# Substitutions at the interface of a minibinder for a HigA family antidote protein

The target is an addiction module antidote protein of the HigA family from *Acetobacter orientalis*; such proteins are the antitoxin halves of bacterial toxin-antitoxin pairs. The sequence used may be a single domain of it.

Target sequence: MLSNPRPTSTLTRHHHNPTHPGTLLREDVLPAYGATEANVAAQLGIKAQTLAGILAARQPVTPAIAARLGILFGNGPALWLGLQAQYDRVQYTQATD

The binder is a minibinder of 85 residues.

Starting design: SLLEEVLEEIKEIIEELKEKGYDEIKPLGRPLSSPKLVLFAFQAARKDGPPDDPDRYVMVHLLAKPGELYIPAFKSNGEDVVLPQ

Here is the predicted structure of the unmutated complex.
């Protein structure tokens, strides 16, 4: 062996089920951007109560909200929709057991 | 940078998916990227499967924070795909 490939990443992989997209917003995205709930609700054009429900994982990210999140954060709607869809599938499976 | 680390990890994940027969890679939007957070999603597909086969597509939703990468991956029927480390 001439040499082993060196790991090029310092990241530790985790294979958790994804969280509700609202939990991702509350715990990771909003803190990373230093954003407040009030400012985000205003930028999304939704009521603060609606955003609070999403951040608490009590209300879904709808396709309309996913589109607005995609515009706000520049990444498009697909990630937000995909996380919500997977959360719904896991919750449905657990509820039918 | 965190984004550069994630891009290197994505290359490895794509190689792992290609080993499983998923050689068509399609990004699902642009990354959300900051110094402390990267979010990215992509689809990996098998060309040789029927279009309604639940094994045809794998969706990967990357979340990276300093030192950590979450890579939940799922088939279209919701079944988990565990990528080797």

No experimental measurements enter this section: structures and binding effects alike are computational predictions.

## The starting design and how it sits

The binder places one long helix and a sheet against the target. On helix 1, E9, E12 and E16 form salt bridges with the target's R13, while E5 lies against its L11. Strand 5 runs beside the target segment from T12 to H15 and pairs with it through backbone hydrogen bonds from L69 and I71. The sheet's greasy face, with L32, L37, L39, A41, H61 and L63, covers target helices around L24, V29, Y33, L79 and L83. K65 forms a salt bridge with the target's D28. Each mutant below is compared with the running best, which at first is this design.

## E to A at position 5, with L to G at position 37

The first mutant changes two contact residues. E5, on helix 1, rests against the target's L11; L37, on strand 3, fills a space between the target's D28, V29 and A32. Shown here is this binder carrying both substitutions, which is predicted to underperform the running best by a wide margin. The start is retained. The model finds no trustworthy placement for either new residue. Both substitutions remove side-chain bulk, which probably weakens the contact, but this mutant cannot divide the blame.

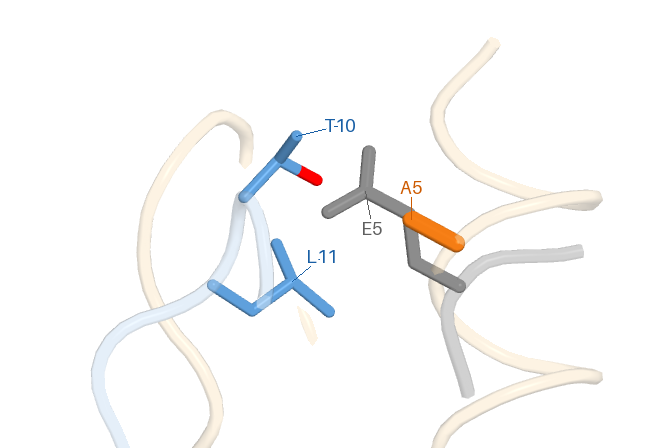
Close-up of E to A at position 5, with the old side chain in gray, the new one in orange and the target's T10 and L11 in blue. Each close-up shows one of several predicted models, with close polar atoms joined by dashes; only those that persist from model to model count as bonds in the text.

## I to P at position 13

I13 sits on helix 1 and only grazes the target's R13. Against the running best, this substitution likely ties on predicted binding, so the start is kept. The binder shifts in its modelled pose: E5 leaves the target's L11, E9 and E12 lose their salt bridges with R13, and K65 now lies against D28. P13 has no steady contact of its own. Proline usually disturbs a helix, which may explain the shift, but the contacts do not explain the tie.

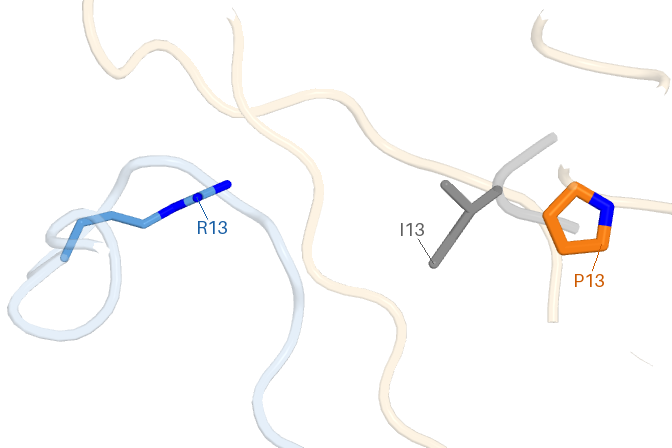
Close-up of I to P at position 13, with the target's R13.

## E to F at position 68

E68, on strand 5, lies against the target's H14. I would call its substitution by F a loser for predicted binding to the target, and the start is carried forward. F68 still covers H14, but elsewhere A41 loses L79, I71 loses H15, and the backbone of G78 loses its hydrogen bond to Q86. A plausible reason is that phenylalanine gives up the acidic group, which can interact favorably with a histidine.

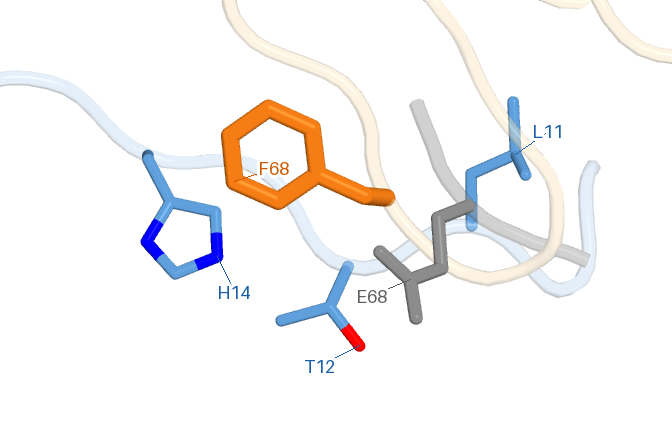
Close-up of E to F at position 68, with the target's L11, T12 and H14.

## A to K at position 41

A41, on strand 3, is a small residue set against the target's L79. The K41 variant has been scored against the running best, and its predicted binding is judged far worse. The start stays in place. K41 reaches G82 instead of L79, while I71 loses H15 and the backbone hydrogen bonds from G78 to Q86 and from L83 to H15 disappear. A long, charged side chain probably fits poorly where a small nonpolar one met a leucine.

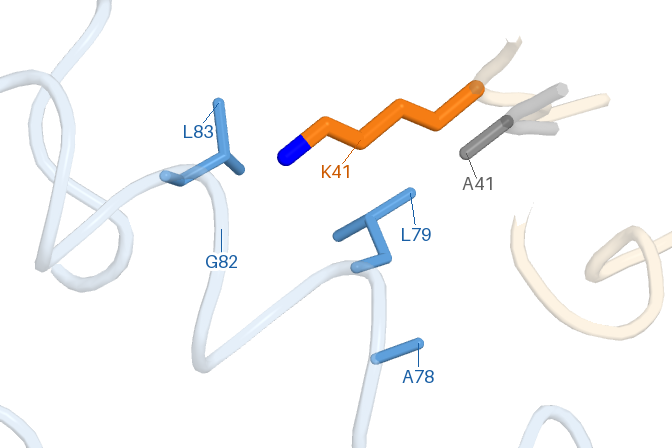
Close-up of A to K at position 41, with the target's A78, L79, G82 and L83.

## R to Q at position 30, with L to I at position 32

R30, in the loop before strand 2, makes only slight contact with the target's G74 and N75. L32, on strand 2, nestles among Y33, F73, N75 and W80. Shown here is this binder carrying both substitutions, which is predicted to match the running best, so the start is retained. Q30 touches the target as lightly as before, and I32 keeps all its neighbors except W80. Isoleucine is as greasy as leucine and similar in size, which may be why the pair is tolerated.

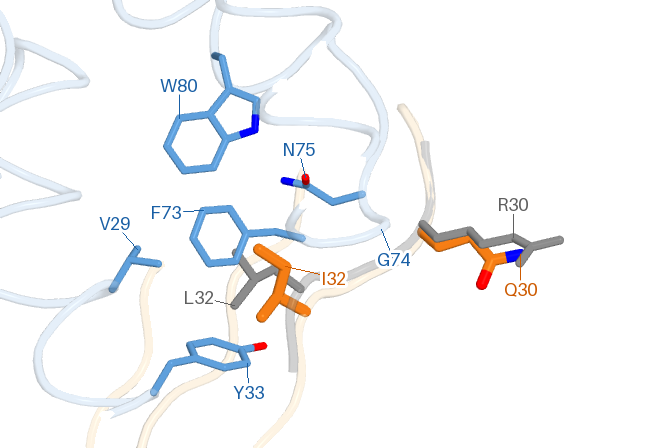
Close-up of L to I at position 32 and R to Q at position 30, with the target's V29, Y33, F73, G74, N75 and W80.

## G to Q at position 29, with I to W at position 71

G29, in the same loop, brushes the target's N75. I71, on strand 5, lies against R13 and H15 and shares a backbone hydrogen bond with H14. Against the running best, this pair likely loses on predicted binding, and the start is kept. Q29 gains contacts with N75, A78 and L79, including a side-chain hydrogen bond to the backbone of L79. W71 keeps R13 and the H14 backbone bond but leaves H15, and L83 loses its backbone bond to H15. The bulk of tryptophan may be hard to fit here, though the two substitutions are not separated.

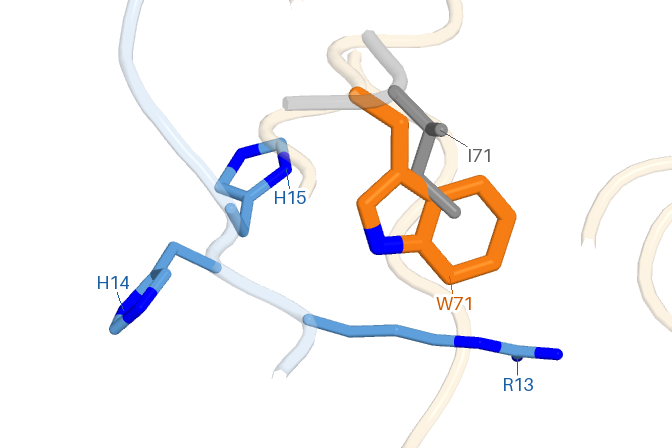
Close-up of I to W at position 71, with the target's R13, H14 and H15.

## P to D at position 72

P72, near the end of strand 5, lightly meets the target's H16. I would call its substitution by D a winner for predicted binding to the target, and the D72 design becomes the new running best. D72 lies against both H16 and P18, and I71 gains a backbone hydrogen bond with H16. In exchange, E12 loses its salt bridge with R13, I71 leaves H15, and F74 leaves P18. A polar side chain probably suits this edge, beside a histidine, better than proline does.

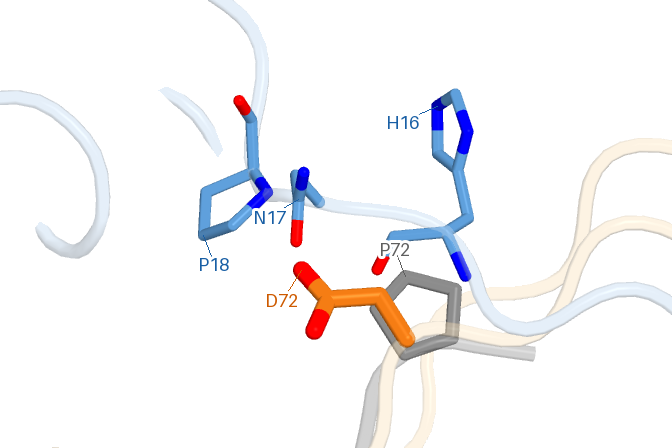
Close-up of P to D at position 72, with the target's H16, N17 and P18.

## E to S at position 68, with Y to P at position 70

In the running best, E68 both hydrogen-bonds to the target's H14 and lies against it, while Y70, also on strand 5, covers H14 and H16. The variant with S68 and P70 has been scored against the running best, and its predicted binding is judged far worse. The D72 design is retained. The binder adopts a different pose, in which neither new residue holds a steady contact. The loss of the acidic group and the aromatic ring together probably undoes the grip on the histidines, but the share of each is unknown.

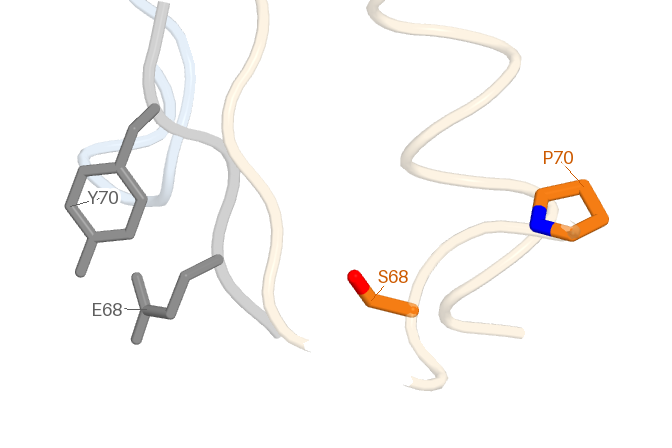
Close-up of E to S at position 68 and Y to P at position 70, with the old binder laid onto the new pose and no target residue close enough to be drawn.

## D to R at position 72

D72 now lies against the target's H16 and P18, and this substitution reverses its charge. Shown here is this binder carrying R72, which is predicted to match the running best, so D72 stays. R72 keeps H16 and P18 and adds Q86; L39 and H61 reach L79, and the backbone of S76 hydrogen-bonds to R89. Since either charge serves equally well, polarity and reach probably matter more here than the sign of the charge.

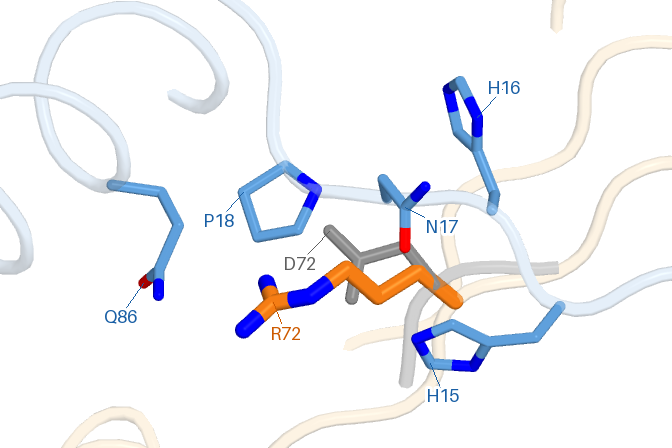
Close-up of D to R at position 72, with the target's H15, H16, N17, P18 and Q86.

## E to P at position 5

In the running best, E5 hydrogen-bonds to the target's T10 and covers L11. Against the running best, this substitution likely ties on predicted binding, and E5 is kept. P5 only skims L11, but neighboring V6 moves onto that leucine, which may make up for the loss. The tie also suggests that E5 is not essential, so L37 is the likelier source of the first mutant's large loss, though that remains untested.

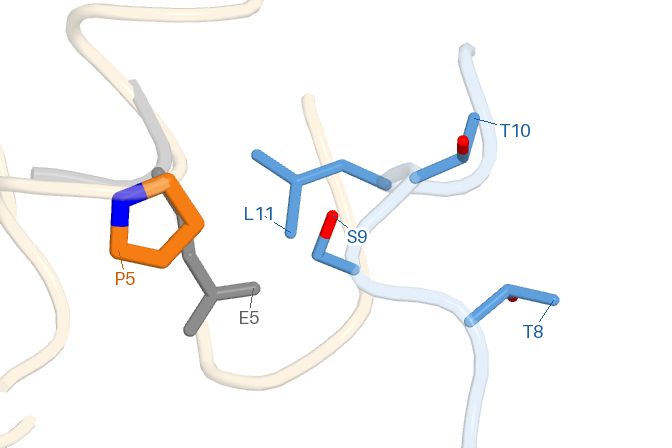
Close-up of E to P at position 5, with the target's T8, S9, T10 and L11.

## P to M at position 31

P31, in the loop leading into strand 2, makes faint contact with the target's N75. I would call its substitution by M a loser for predicted binding to the target, and P31 is retained. M31 has no steady contact. L32 loses V29 and W80 and D72 loses H16, although I71 and the backbone of L83 regain H15. Proline's rigidity may help this loop present L32.

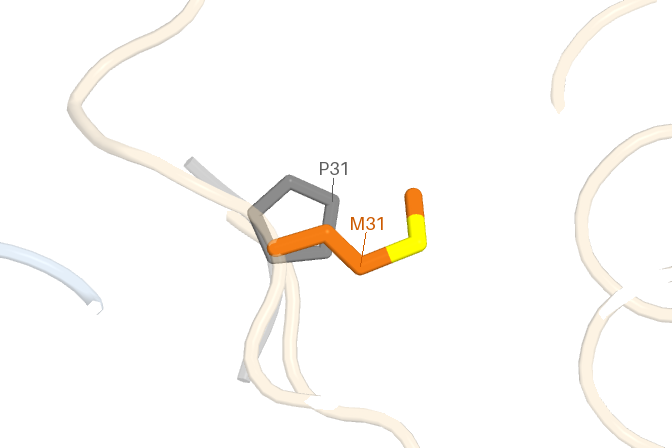
Close-up of P to M at position 31, with no target residue close enough to be drawn.

## P to E at position 31

The same proline is now exchanged for an acidic residue. The E31 variant has been scored against the running best, and its predicted binding is judged worse, so P31 stays again. E31 grazes G74 and N75, E12 regains its salt bridge with R13, and L39 reaches L79. These gains do not explain the loss, but a greasy and a charged replacement both fail, which again fits a role for proline's stiffness.

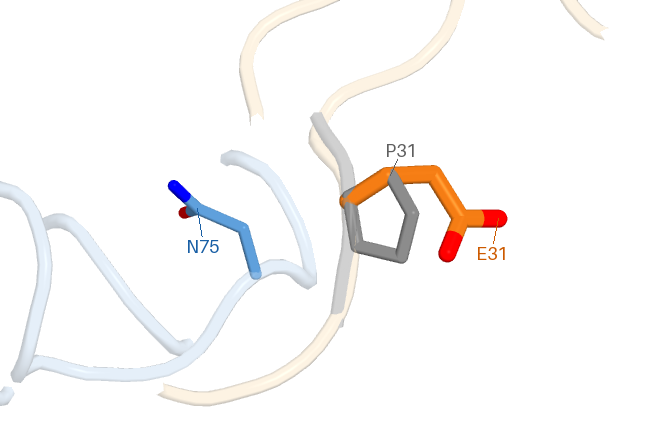
Close-up of P to E at position 31, with the target's N75.

## K to M at position 20, with D to E at position 48

K20, near the end of helix 1, and D48, in a distant loop, have no steady contact with the target. Shown here is this binder carrying both substitutions, which is predicted to outperform the running best. It becomes the new running best, with D72 still in place. Neither new residue touches the target, yet L39 and H61 now both lie against L79. Any benefit is presumably indirect; the contacts do not show how it arises or which substitution matters.

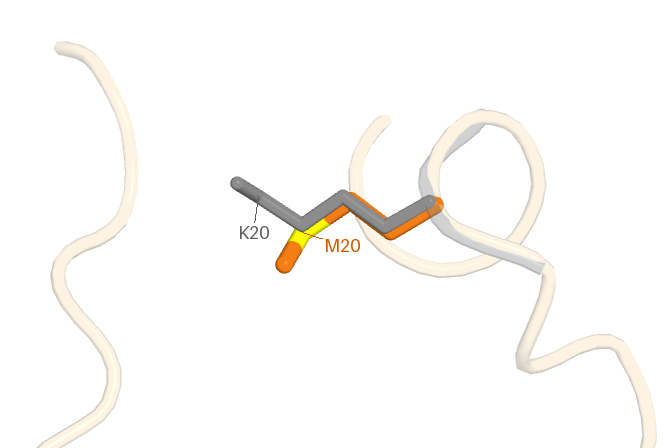
Close-up of K to M at position 20, with no target residue close enough to be drawn.

## E to D at position 68

E68 still hydrogen-bonds to the target's H14 and lies against it. Against the running best, this substitution likely ties on predicted binding, and E68 is kept. D68 preserves both contacts. Aspartate is shorter but carries the same acidic group, which is probably what counts.

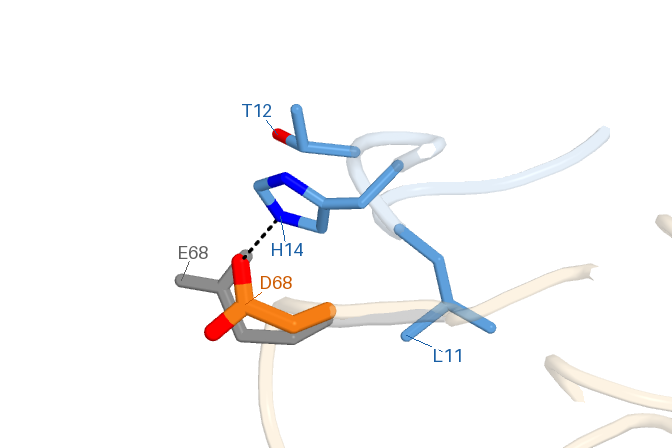
Close-up of E to D at position 68, with the target's L11, T12 and H14.

## L to I at position 69, with Y to R at position 70

L69 covers the target's L11 and shares backbone hydrogen bonds with T12 and H14; Y70 covers H14 and H16. I would call this pair a loser for predicted binding to the target, and the running best is unchanged. I69 keeps L11 but loses the backbone bonds. R70 keeps H14, leaves H16 and gains a salt bridge with D28, while L39 and H61 lose L79. The new charge pair evidently does not compensate, perhaps because an aromatic ring suits the histidines better, but the substitutions are not isolated.

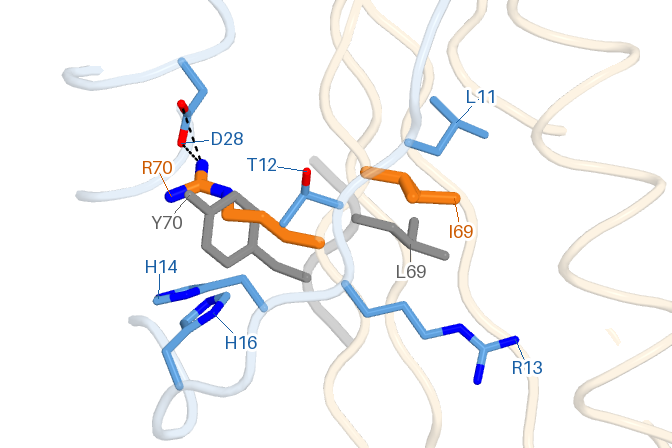
Close-up of L to I at position 69 and Y to R at position 70, with the target's L11, T12, R13, H14, H16 and D28.

## M to F at position 59

M59, on strand 4, has no steady contact with the target. The F59 variant has been scored against the running best, and its predicted binding is judged better, so it is carried forward. F59 does not touch the target either. The side chain of R30 gains a hydrogen bond to the backbone of G74, while the backbone of S33 loses its bond to Y33. An aromatic residue may fill the binder's own structure better, but the contacts do not settle this.

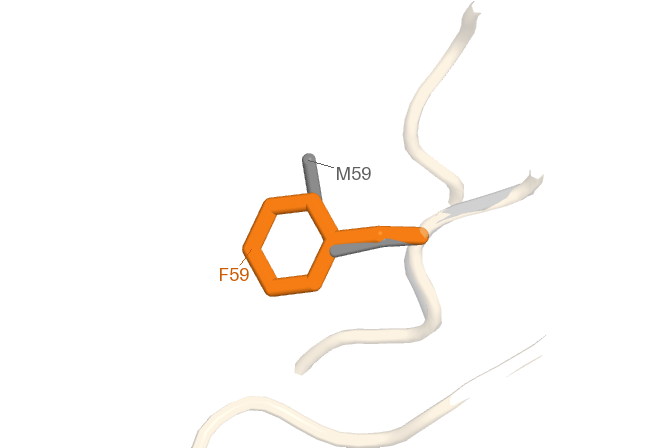
Close-up of M to F at position 59, with no target residue close enough to be drawn.

## The final design

The overall best is this last mutant, which combines M20, E48, F59 and D72. It is predicted to bind far better than the start, with a confidently modelled interface.

Final design: SLLEEVLEEIKEIIEELKEMGYDEIKPLGRPLSSPKLVLFAFQAARKEGPPDDPDRYVFVHLLAKPGELYIDAFKSNGEDVVLPQ

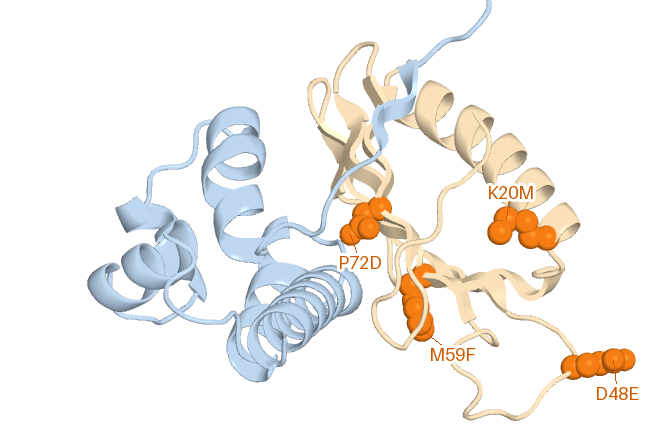
The whole final complex, with the target in pale blue, the binder in pale orange and the side chains that differ from the start as orange spheres.

## What this target wants from a binder

The predictions favor a greasy sheet face against the target's helices. Position 32 wants a branched nonpolar side chain, with leucine and isoleucine both acceptable, and position 41 wants a small nonpolar one, not a lysine. Leucine at 37 appears important, although it was only tested alongside a change at E5.

Along the target's histidine strand, position 68 favors an acid, either glutamate or aspartate, over phenylalanine. Tyrosine at 70 and isoleucine at 71 look worth keeping, with less certainty, since every change there came with another. Position 72 favors a polar, reaching side chain of either charge. The helix glutamates offer salt bridges to R13, but the predictions tolerate losing some of them, and position 5 accepts proline.

Proline at 31 is best left alone despite its faint contact. Finally, residues that never touch the target, such as those at 20, 48 and 59, can still shift the predicted binding, for reasons the contacts leave open.